The target is the ribonuclease VapC from the Terrabacteria group. Its binding site is an exposed strand edge flanked by helices and loops.

Target sequence: MTDAQQAPTAFVDASAIVALVDRNDRSHDAAVAAYRGLQEAGYRLFTTNLVLAEVVQLLNDGTGAEVARQFLRDQHLAVYHATEEDEARAVAMVMTSRSTRGLSYTDAVSLVVMEKLGVADAFVVDTTFLAEAN

We start from a 72-residue minibinder: SKFRAIVVLADEDGKAAFAVSVGKKGEKPKLFGVPEDKDLIRALIELVKAAPDISEEDKKAIVALLEEKLAQ

Here is the predicted structure of the unmutated complex.
Amino acid sequence: MTDAQQAPTAFVDASAIVALVDRNDRSHDAAVAAYRGLQEAGYRLFTTNLVLAEVVQLLNDGTGAEVARQFLRDQHLAVYHATEEDEARAVAMVMTSRSTRGLSYTDAVSLVVMEKLGVADAFVVDTTFLAEAN
Amino acid sequence: SKFRAIVVLADEDGKAAFAVSVGKKGEKPKLFGVPEDKDLIRALIELVKAAPDISEEDKKAIVALLEEKLAQ
Repeated sequence: MTDAQQAPTAFVDASAIVALVDRNDRSHDAAVAAYRGLQEAGYRLFTTNLVLAEVVQLLNDGTGAEVARQFLRDQHLAVYHATEEDEARAVAMVMTSRSTRGLSYTDAVSLVVMEKLGVADAFVVDTTFLAEAN
Repeated sequence: SKFRAIVVLADEDGKAAFAVSVGKKGEKPKLFGVPEDKDLIRALIELVKAAPDISEEDKKAIVALLEEKLAQ
């Protein structure tokens, strides 16, 4: 009998990816330590195609277009491509959200995908995403 | 929420920083990147206590783990 279990899986949010990529981010060193700790613990890390689009936008607007291009060339996160069904569920979630600040579409897709895939863990720097999910 | 967050906590300069798993699932927090410098660990305890989106139950558990590290 073995204690082997399915490898844990974590969703990686845009805030965490930016912290990992931008060496000047105040959270950079801690994000790297967390990333390494997750890999040492055997986590499989994934994100969504919508999160990648958000990361590219954030890097392009903040850190610089060269960093955004390098991220696209070098990133190795597994990428889940949201389906039309995932997007429809995310739209419904946005429309029914009671948050006064509003649940973003990208965050709604992330939550739908996490639920669909049975993923309970989100790697974040900014917890607003989870607090607004209710 | 049924989700757990692995959250980076950092002071303004990024000198006192670590990451912690937190959430409503009842699993014990896991800590990542805890420094050995005891002054930094004390700063992390204050960051945890001040964190706005971490439940009091999780804060207590995280602080206890950091205090165990201080005692070493």

The binder's first strand forms backbone hydrogen bonds with target A120, A122 and V124. Binder side chains reach toward target A30, A34 and L38 on one side and target L111, M114 and L130 on the other. All structures and binding outcomes here are computed rather than measured.

## Round 1: A61D

Binder A61, in the second helix, has no lasting contact with the target. Should we consider A61D a downgrade from the starting design?

Result: No, the prediction is essentially a lateral move. Aspartate also stays clear of the target, which probably explains why its charge matters little. We keep the starting design.

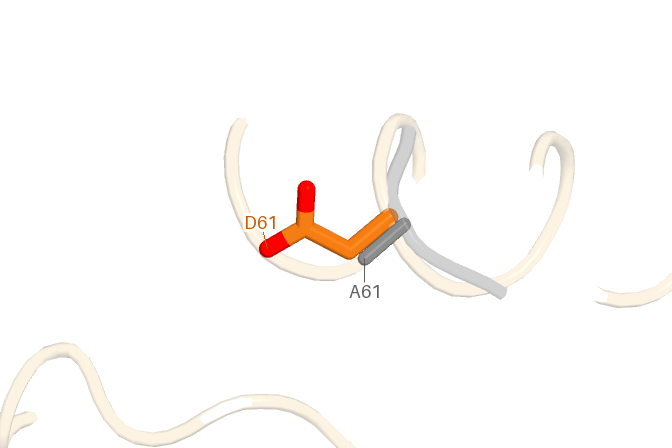
A61D, with the old side chain gray and the new one orange; target residues, blue in other close-ups, are too distant to appear. The close-ups each come from a single predicted structure, whose polar contacts are dashed; a bond that most other predictions lack is treated as absent in the text.

## Round 2: I6V+F32Y

Binder I6, in the first strand, touches target L38 and F123, while binder F32, in the third, lies against target A34 and G37. Is I6V+F32Y an upgrade?

Result: Yes, it is a predicted upgrade, and both substitutions carry forward. Valine keeps the same contacts and backbone bonds, and tyrosine adds target A33. Broader coverage of that helix may help, though we cannot credit either substitution alone.

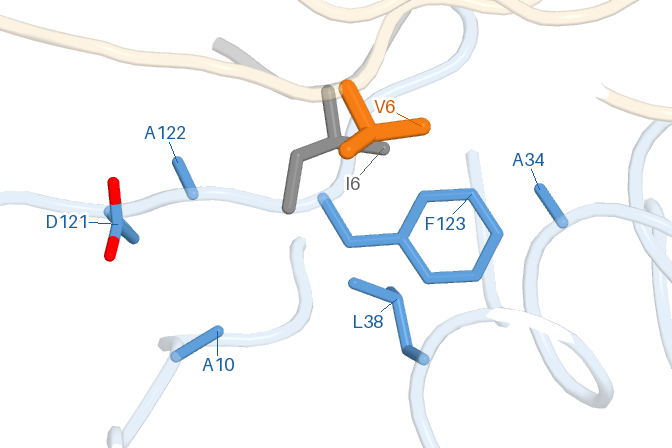
I6V among target A34, L38, A122 and F123.

## Round 3: F3L+A5T

Binder F3, in the opening loop, nestles among target M114, A120, F129 and A133, and the first strand's A5 meets target L130. Would F3L+A5T hurt the grip of the best design so far?

Result: Yes, predicted binding weakens, so neither is kept. Leucine loses target F129, although threonine adds target A122 and V124 and binder D53 gains a salt bridge to target R101. Losing the aromatic ring may outweigh these gains, or threonine may fit poorly.

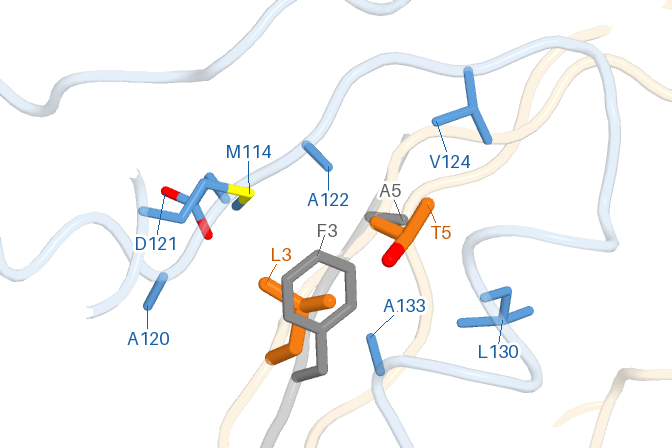
F3L+A5T with target M114, A120, V124, L130 and A133.

## Round 4: V7T+Y32F

Binder V7, in the first strand, rests on target V124 and L130, and binder Y32 covers target A33, A34 and G37. Is V7T+Y32F going to bind worse?

Result: Yes, it is modelled as worse, and we drop it. Threonine contacts target T127 instead, phenylalanine loses target A33, and binder V8 loses its backbone bond to target V124. A polar side chain may unsettle the strand pairing, but either substitution could contribute.

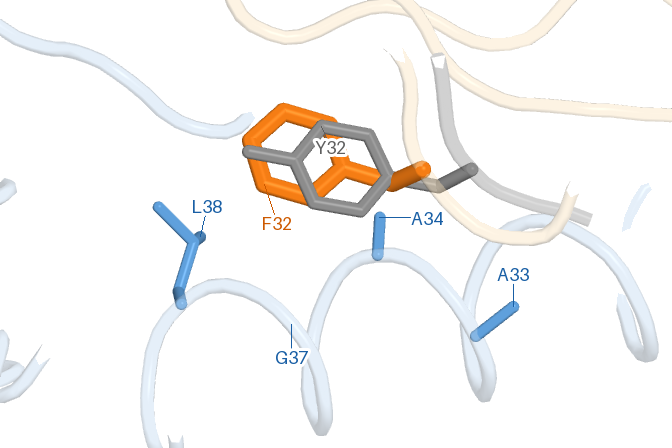
Y32F beside target A33, A34, G37 and L38.

## Round 5: V7T+E12G

Binder V7 again starts against target V124 and L130, while E12, in a binder loop, grazes target R26. What does V7T+E12G do to binding?

Result: It weakens predicted binding and is set aside. Glycine still grazes target R26, but threonine only brushes target V124, and binder V8 again loses its backbone bond. Seeing that loss in both V7T variants suggests that trading a methyl for a hydroxyl disturbs this nonpolar contact.

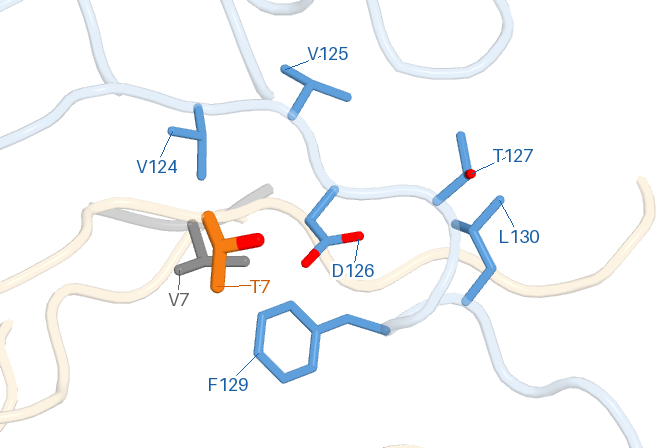
V7T near target V124, T127 and L130.

## Round 6: A19D

Binder A19, in the second strand, lightly touches target A30 and A34. How would binding shift with A19D?

Result: It would likely weaken greatly, and the model cannot place the binder reliably. A carboxylate facing these alanines would probably shed water without finding a polar partner. Alanine stays.

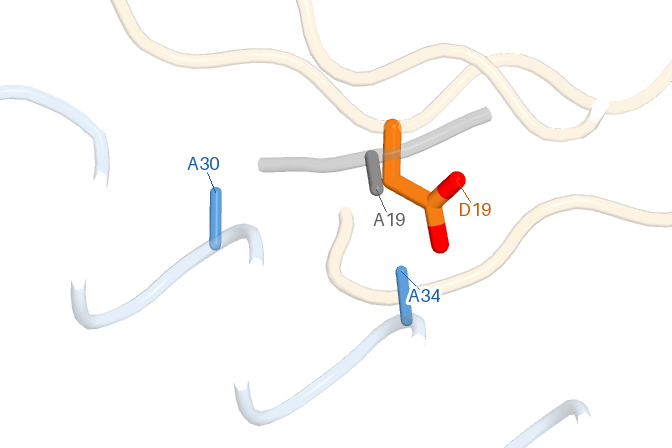
A19D opposite target A30 and A34.

## Round 7: F3Y+G14I

Binder F3 contacts target M114, A120, F129 and A133, and G14, in a binder loop, skims target R26. Should F3Y+G14I count as a downgrade?

Result: Yes, a large predicted downgrade, which we discard. Tyrosine trades target F129 for L111, isoleucine finds no stable partner, and binder D11 loses its backbone hydrogen bond to target R26. The hydroxyl may suit the nonpolar patch poorly, or replacing flexible glycine may distort the loop.

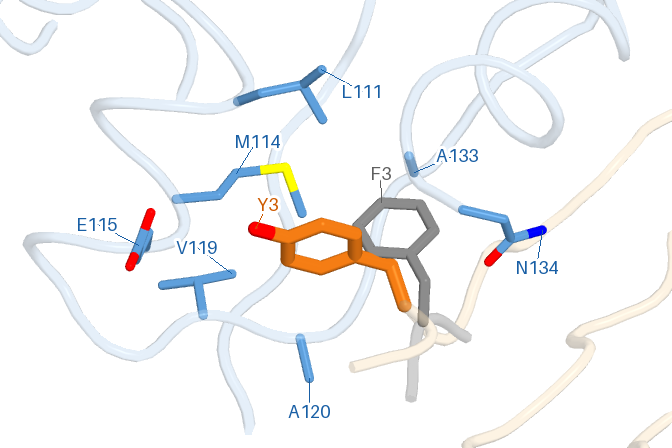
F3Y among target L111, M114, A120 and A133.

## Round 8: V7Y+Y32W

Binder V7 meets target V124 and L130, and binder Y32 spans target A33, A34 and G37. Would V7Y+Y32W hurt the binder's grip?

Result: Yes, the computed grip is much weaker, so neither is adopted. The new tyrosine meets target D126 instead, tryptophan misses target A33, and binder A5 loses target L130. One or both larger rings may keep the surfaces from fitting closely.

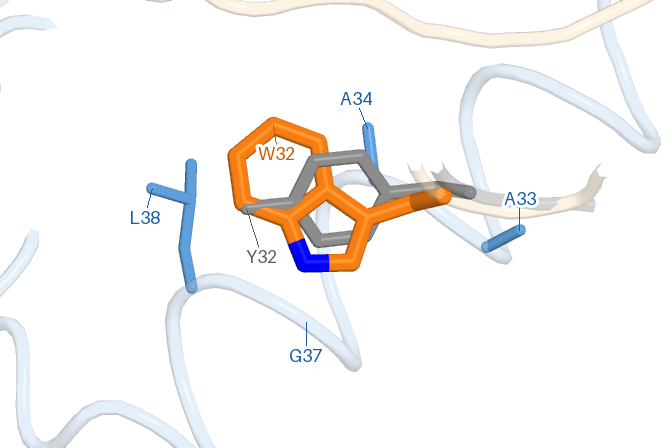
Y32W alongside target A33, A34, G37 and L38.

## Round 9: V8R+E12D

Binder V8, in the first strand, is surrounded by target S27, A30, A31 and V125, while binder E12 just reaches target R26. Is V8R+E12D going to bind worse?

Result: Yes, far worse in the prediction, with no dependable bound arrangement. Crowding a long, charged arginine into valine's place seems the likelier cause, though it is not tested alone. We keep neither.

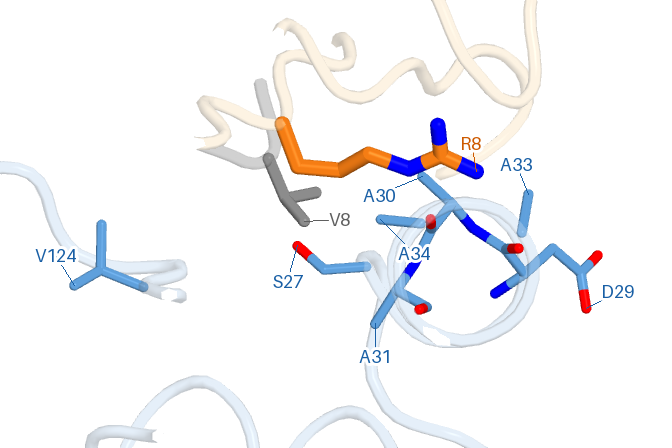
V8R laid onto the earlier design's pose, near target S27, A30, A31 and V124.

## Round 10: F3H

The ring of binder F3 sits against target M114, A120, F129 and A133. What does F3H do to binding?

Result: It weakens modelled binding, so phenylalanine stays. Histidine loses target F129, even as binder V22 picks up target L130. This lone substitution suggests that the patch prefers a larger, less polar ring than histidine's.

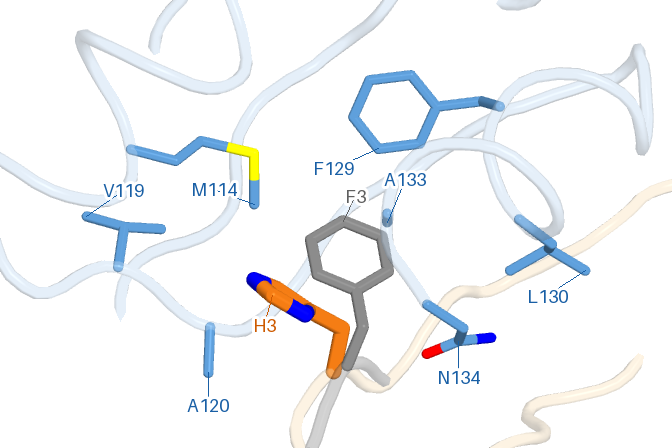
F3H with target M114, A120, F129 and A133.

## Round 11: D11S+Y32L

D11, in a binder loop, makes a backbone hydrogen bond to target R26, and binder Y32 lies across target A33, A34 and G37. How would binding shift with D11S+Y32L?

Result: It is expected to weaken sharply, and we pass it over. Serine retains only a glancing contact with target R26, and leucine has no consistent hold on the helix. A flat ring probably covers those small residues better, though the lost hydrogen bond may also matter.

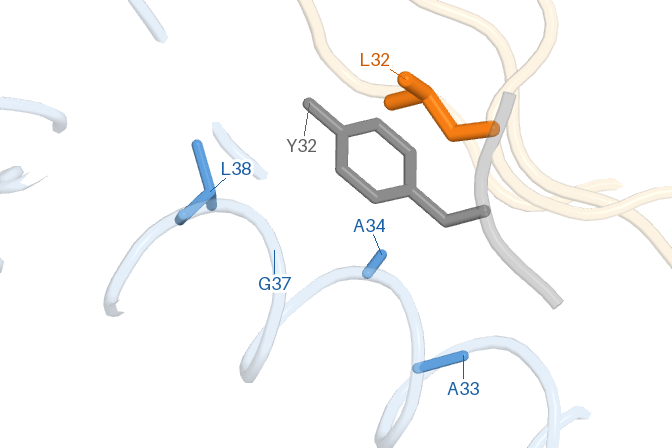
Y32L facing target A33, A34, G37 and L38.

## Round 12: V6I+V8G

Binder V6 touches target L38 and F123. Binder V8 contacts target S27, A30, A31 and V125 and pairs with the backbone of target V124. Should we call V6I+V8G a downgrade?

Result: No, it is a large predicted upgrade, and both carry forward. The binder shifts position. The restored isoleucine meets target L38, Y43 and D121 with its backbone bonds intact, while glycine merely skims target A30 and A34.

Binder A5, V7 and A10 gain target T127, D126 and D29, respectively, while binder D11 loses its bond to target R26 and binder Y32 leaves target A34. Removing the side chain at position 8 may let the binder settle into a better fit, although the two substitutions are not separated.

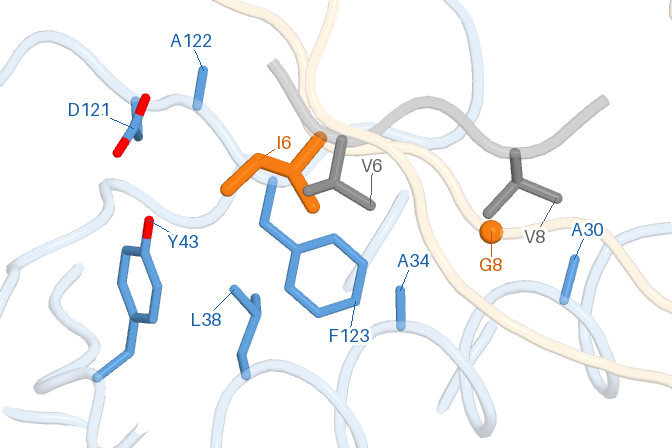
V6I+V8G with target A30, A34, L38, Y43 and D121.

## Round 13: F3N+I6T

Binder F3 now contacts target L111, M114, A120, L130 and A133, and binder I6 meets target L38, Y43 and D121. Is F3N+I6T an upgrade over the best design so far?

Result: No, it is a steep predicted downgrade and is dropped. The modelled complex is too uncertain to show new contacts. Making both hydrophobic anchors polar plausibly removes much of the benefit of burying them.

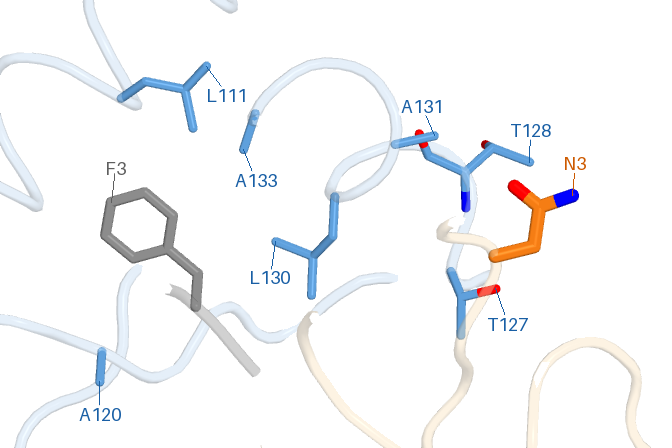
F3N overlaid on the earlier design's pose, near target L111, A120, L130 and A133.

## Round 14: I6F+L9W

Binder I6 fits against target L38, Y43 and D121, while L9, on the same binder strand, brushes target A30. Would I6F+L9W hurt the grip?

Result: Yes, predicted binding falls greatly, and no trustworthy placement emerges. The added bulk at either position may obstruct strand pairing. Neither is retained.

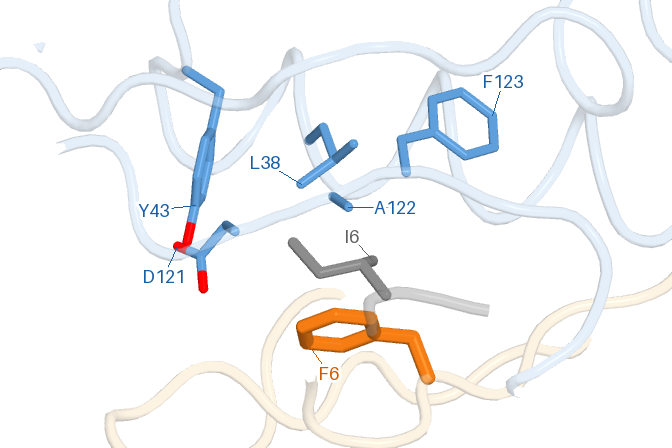
I6F superimposed on the earlier design's pose, beside target L38, Y43, D121 and F123.

## Round 15: S1Q

S1, at the binder's tip, makes slight contact with target L130 and N134. Is S1Q going to bind worse?

Result: No, it is predicted to bind about equally, and serine stays. Glutamine rests more fully on target N134, but a contact between two chain ends is probably too mobile to add much.

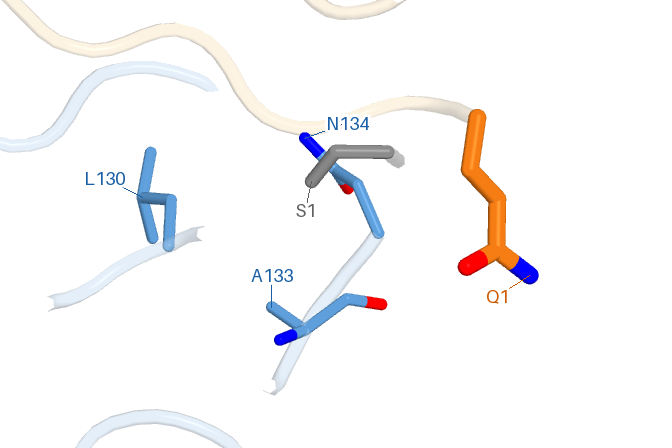
S1Q near target L130, A133 and N134.

## Round 16: A5D+E12Q

Binder A5 tucks against target T127 and L130, and binder E12 now grazes target D29. What does A5D+E12Q do to binding?

Result: It greatly weakens computed binding and leaves the binder's position uncertain, so we keep neither. Burying a charge beside target L130 is a more plausible cause than the peripheral glutamine, though the pair cannot prove it.

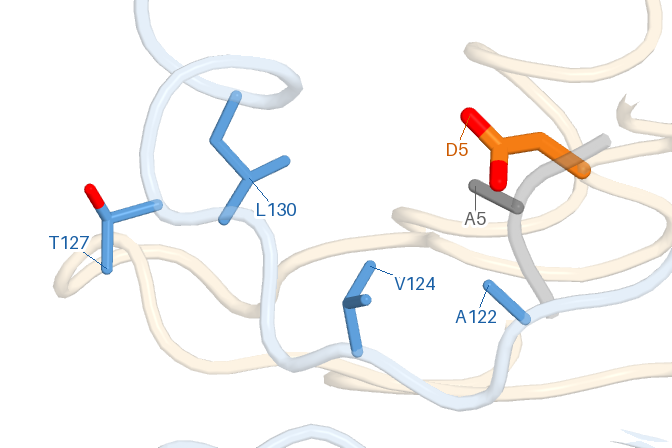
A5D with target A122, V124, T127 and L130.

## Round 17: V7P

Binder V7 now leans on target V124 and D126. How would binding shift with V7P?

Result: It is predicted to weaken severely, with no convincing bound structure. Proline lacks a backbone amide hydrogen and restricts backbone shape, so it probably distorts the pairing strand. Valine stays.

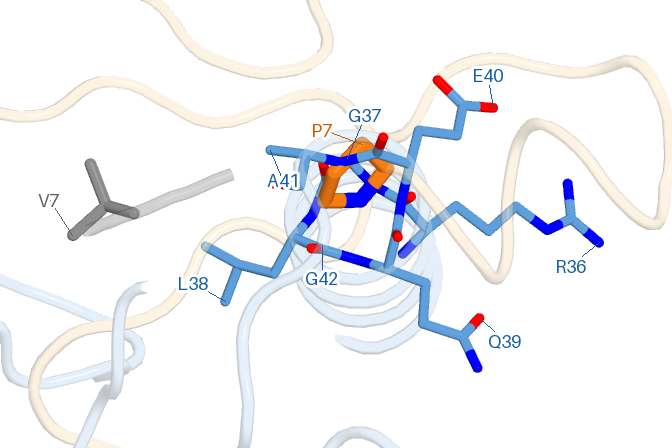
V7P laid onto the earlier design's pose, with target residues R36 through G42.

## Round 18: A51K

A51, in a binder loop, makes no sustained contact with the target. Should A51K be considered a downgrade?

Result: No, it is a predicted upgrade and carries forward. Lysine lightly touches target V125 and D126, and binder D53 gains a hydrogen bond to target T127. The positive charge may ease repulsion between binder D53 and target D126, helping the loop settle.

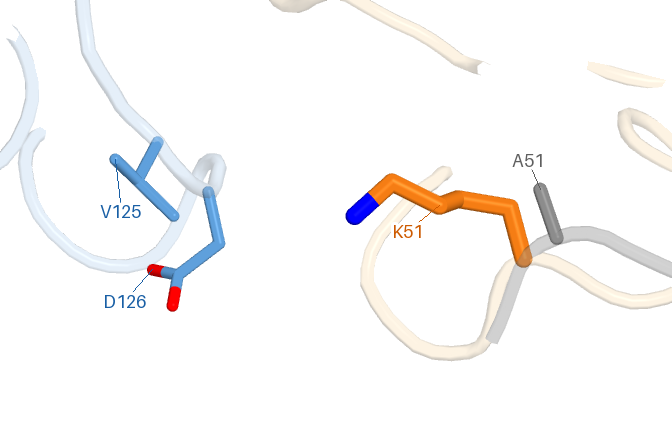
A51K beside target V125 and D126.

## Round 19: V22A+Y32F

Binder V22, in the second strand, skims target T127 and L130. Binder Y32 now lies against target G37, A41 and Y43 and hydrogen-bonds to that tyrosine. Is V22A+Y32F an upgrade?

Result: No, it is a computed downgrade and is not kept. Phenylalanine preserves the packing but loses the hydrogen bond, and alanine falls out of regular contact. Binder R4 gains packing against target D121, while binder V7 loses target D126. Either the missing hydroxyl or the shorter side chain could be responsible.

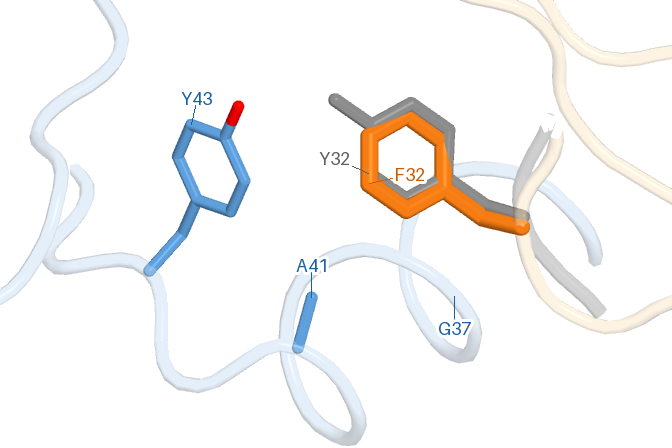
Y32F with target G37, A41 and Y43.

## What the target asks of a binder

The best design overall comes from round 18: SKFRAIVGLADEDGKAAFAVSVGKKGEKPKLYGVPEDKDLIRALIELVKAKPDISEEDKKAIVALLEEKLAQ

It differs from the start by V8G+F32Y+A51K. It is predicted to bind far better, and its interface is modelled with confidence.

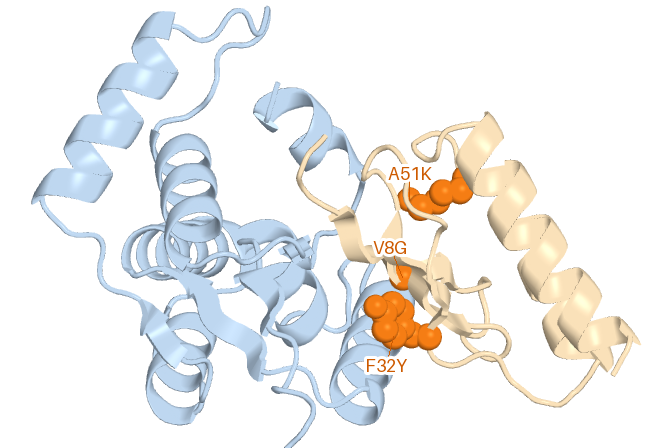
The whole final complex, with the target pale blue, the binder pale orange and side chains that differ from the start as orange spheres.

The predictions favor a binder strand that pairs with the edge at target A120, A122 and V124 through the backbone of binder R4 and I6. Around it, they favor nonpolar binder side chains of matched size: phenylalanine at 3 for the patch around target M114, alanine at 5 and 19, isoleucine or valine at 6 against target L38, and valine at 7. The best modelled fit combines isoleucine at 6 with glycine at 8.

At the rim, they favor binder Y32, whose ring covers target G37 and A41 while its hydroxyl bonds to target Y43, and binder K51 near target D126, with binder D53 bonded to target T127. Binder K2 and R4 form salt bridges with target E115 and D121, though no round tests them.

The predictions argue against proline in the pairing strand, histidine at binder position 3 and aspartate at 19. Less directly, because the evidence comes from paired substitutions, they discourage charge at 5 or 8, polar side chains or bulky rings at 6 or 7, and replacing the tyrosine at 32.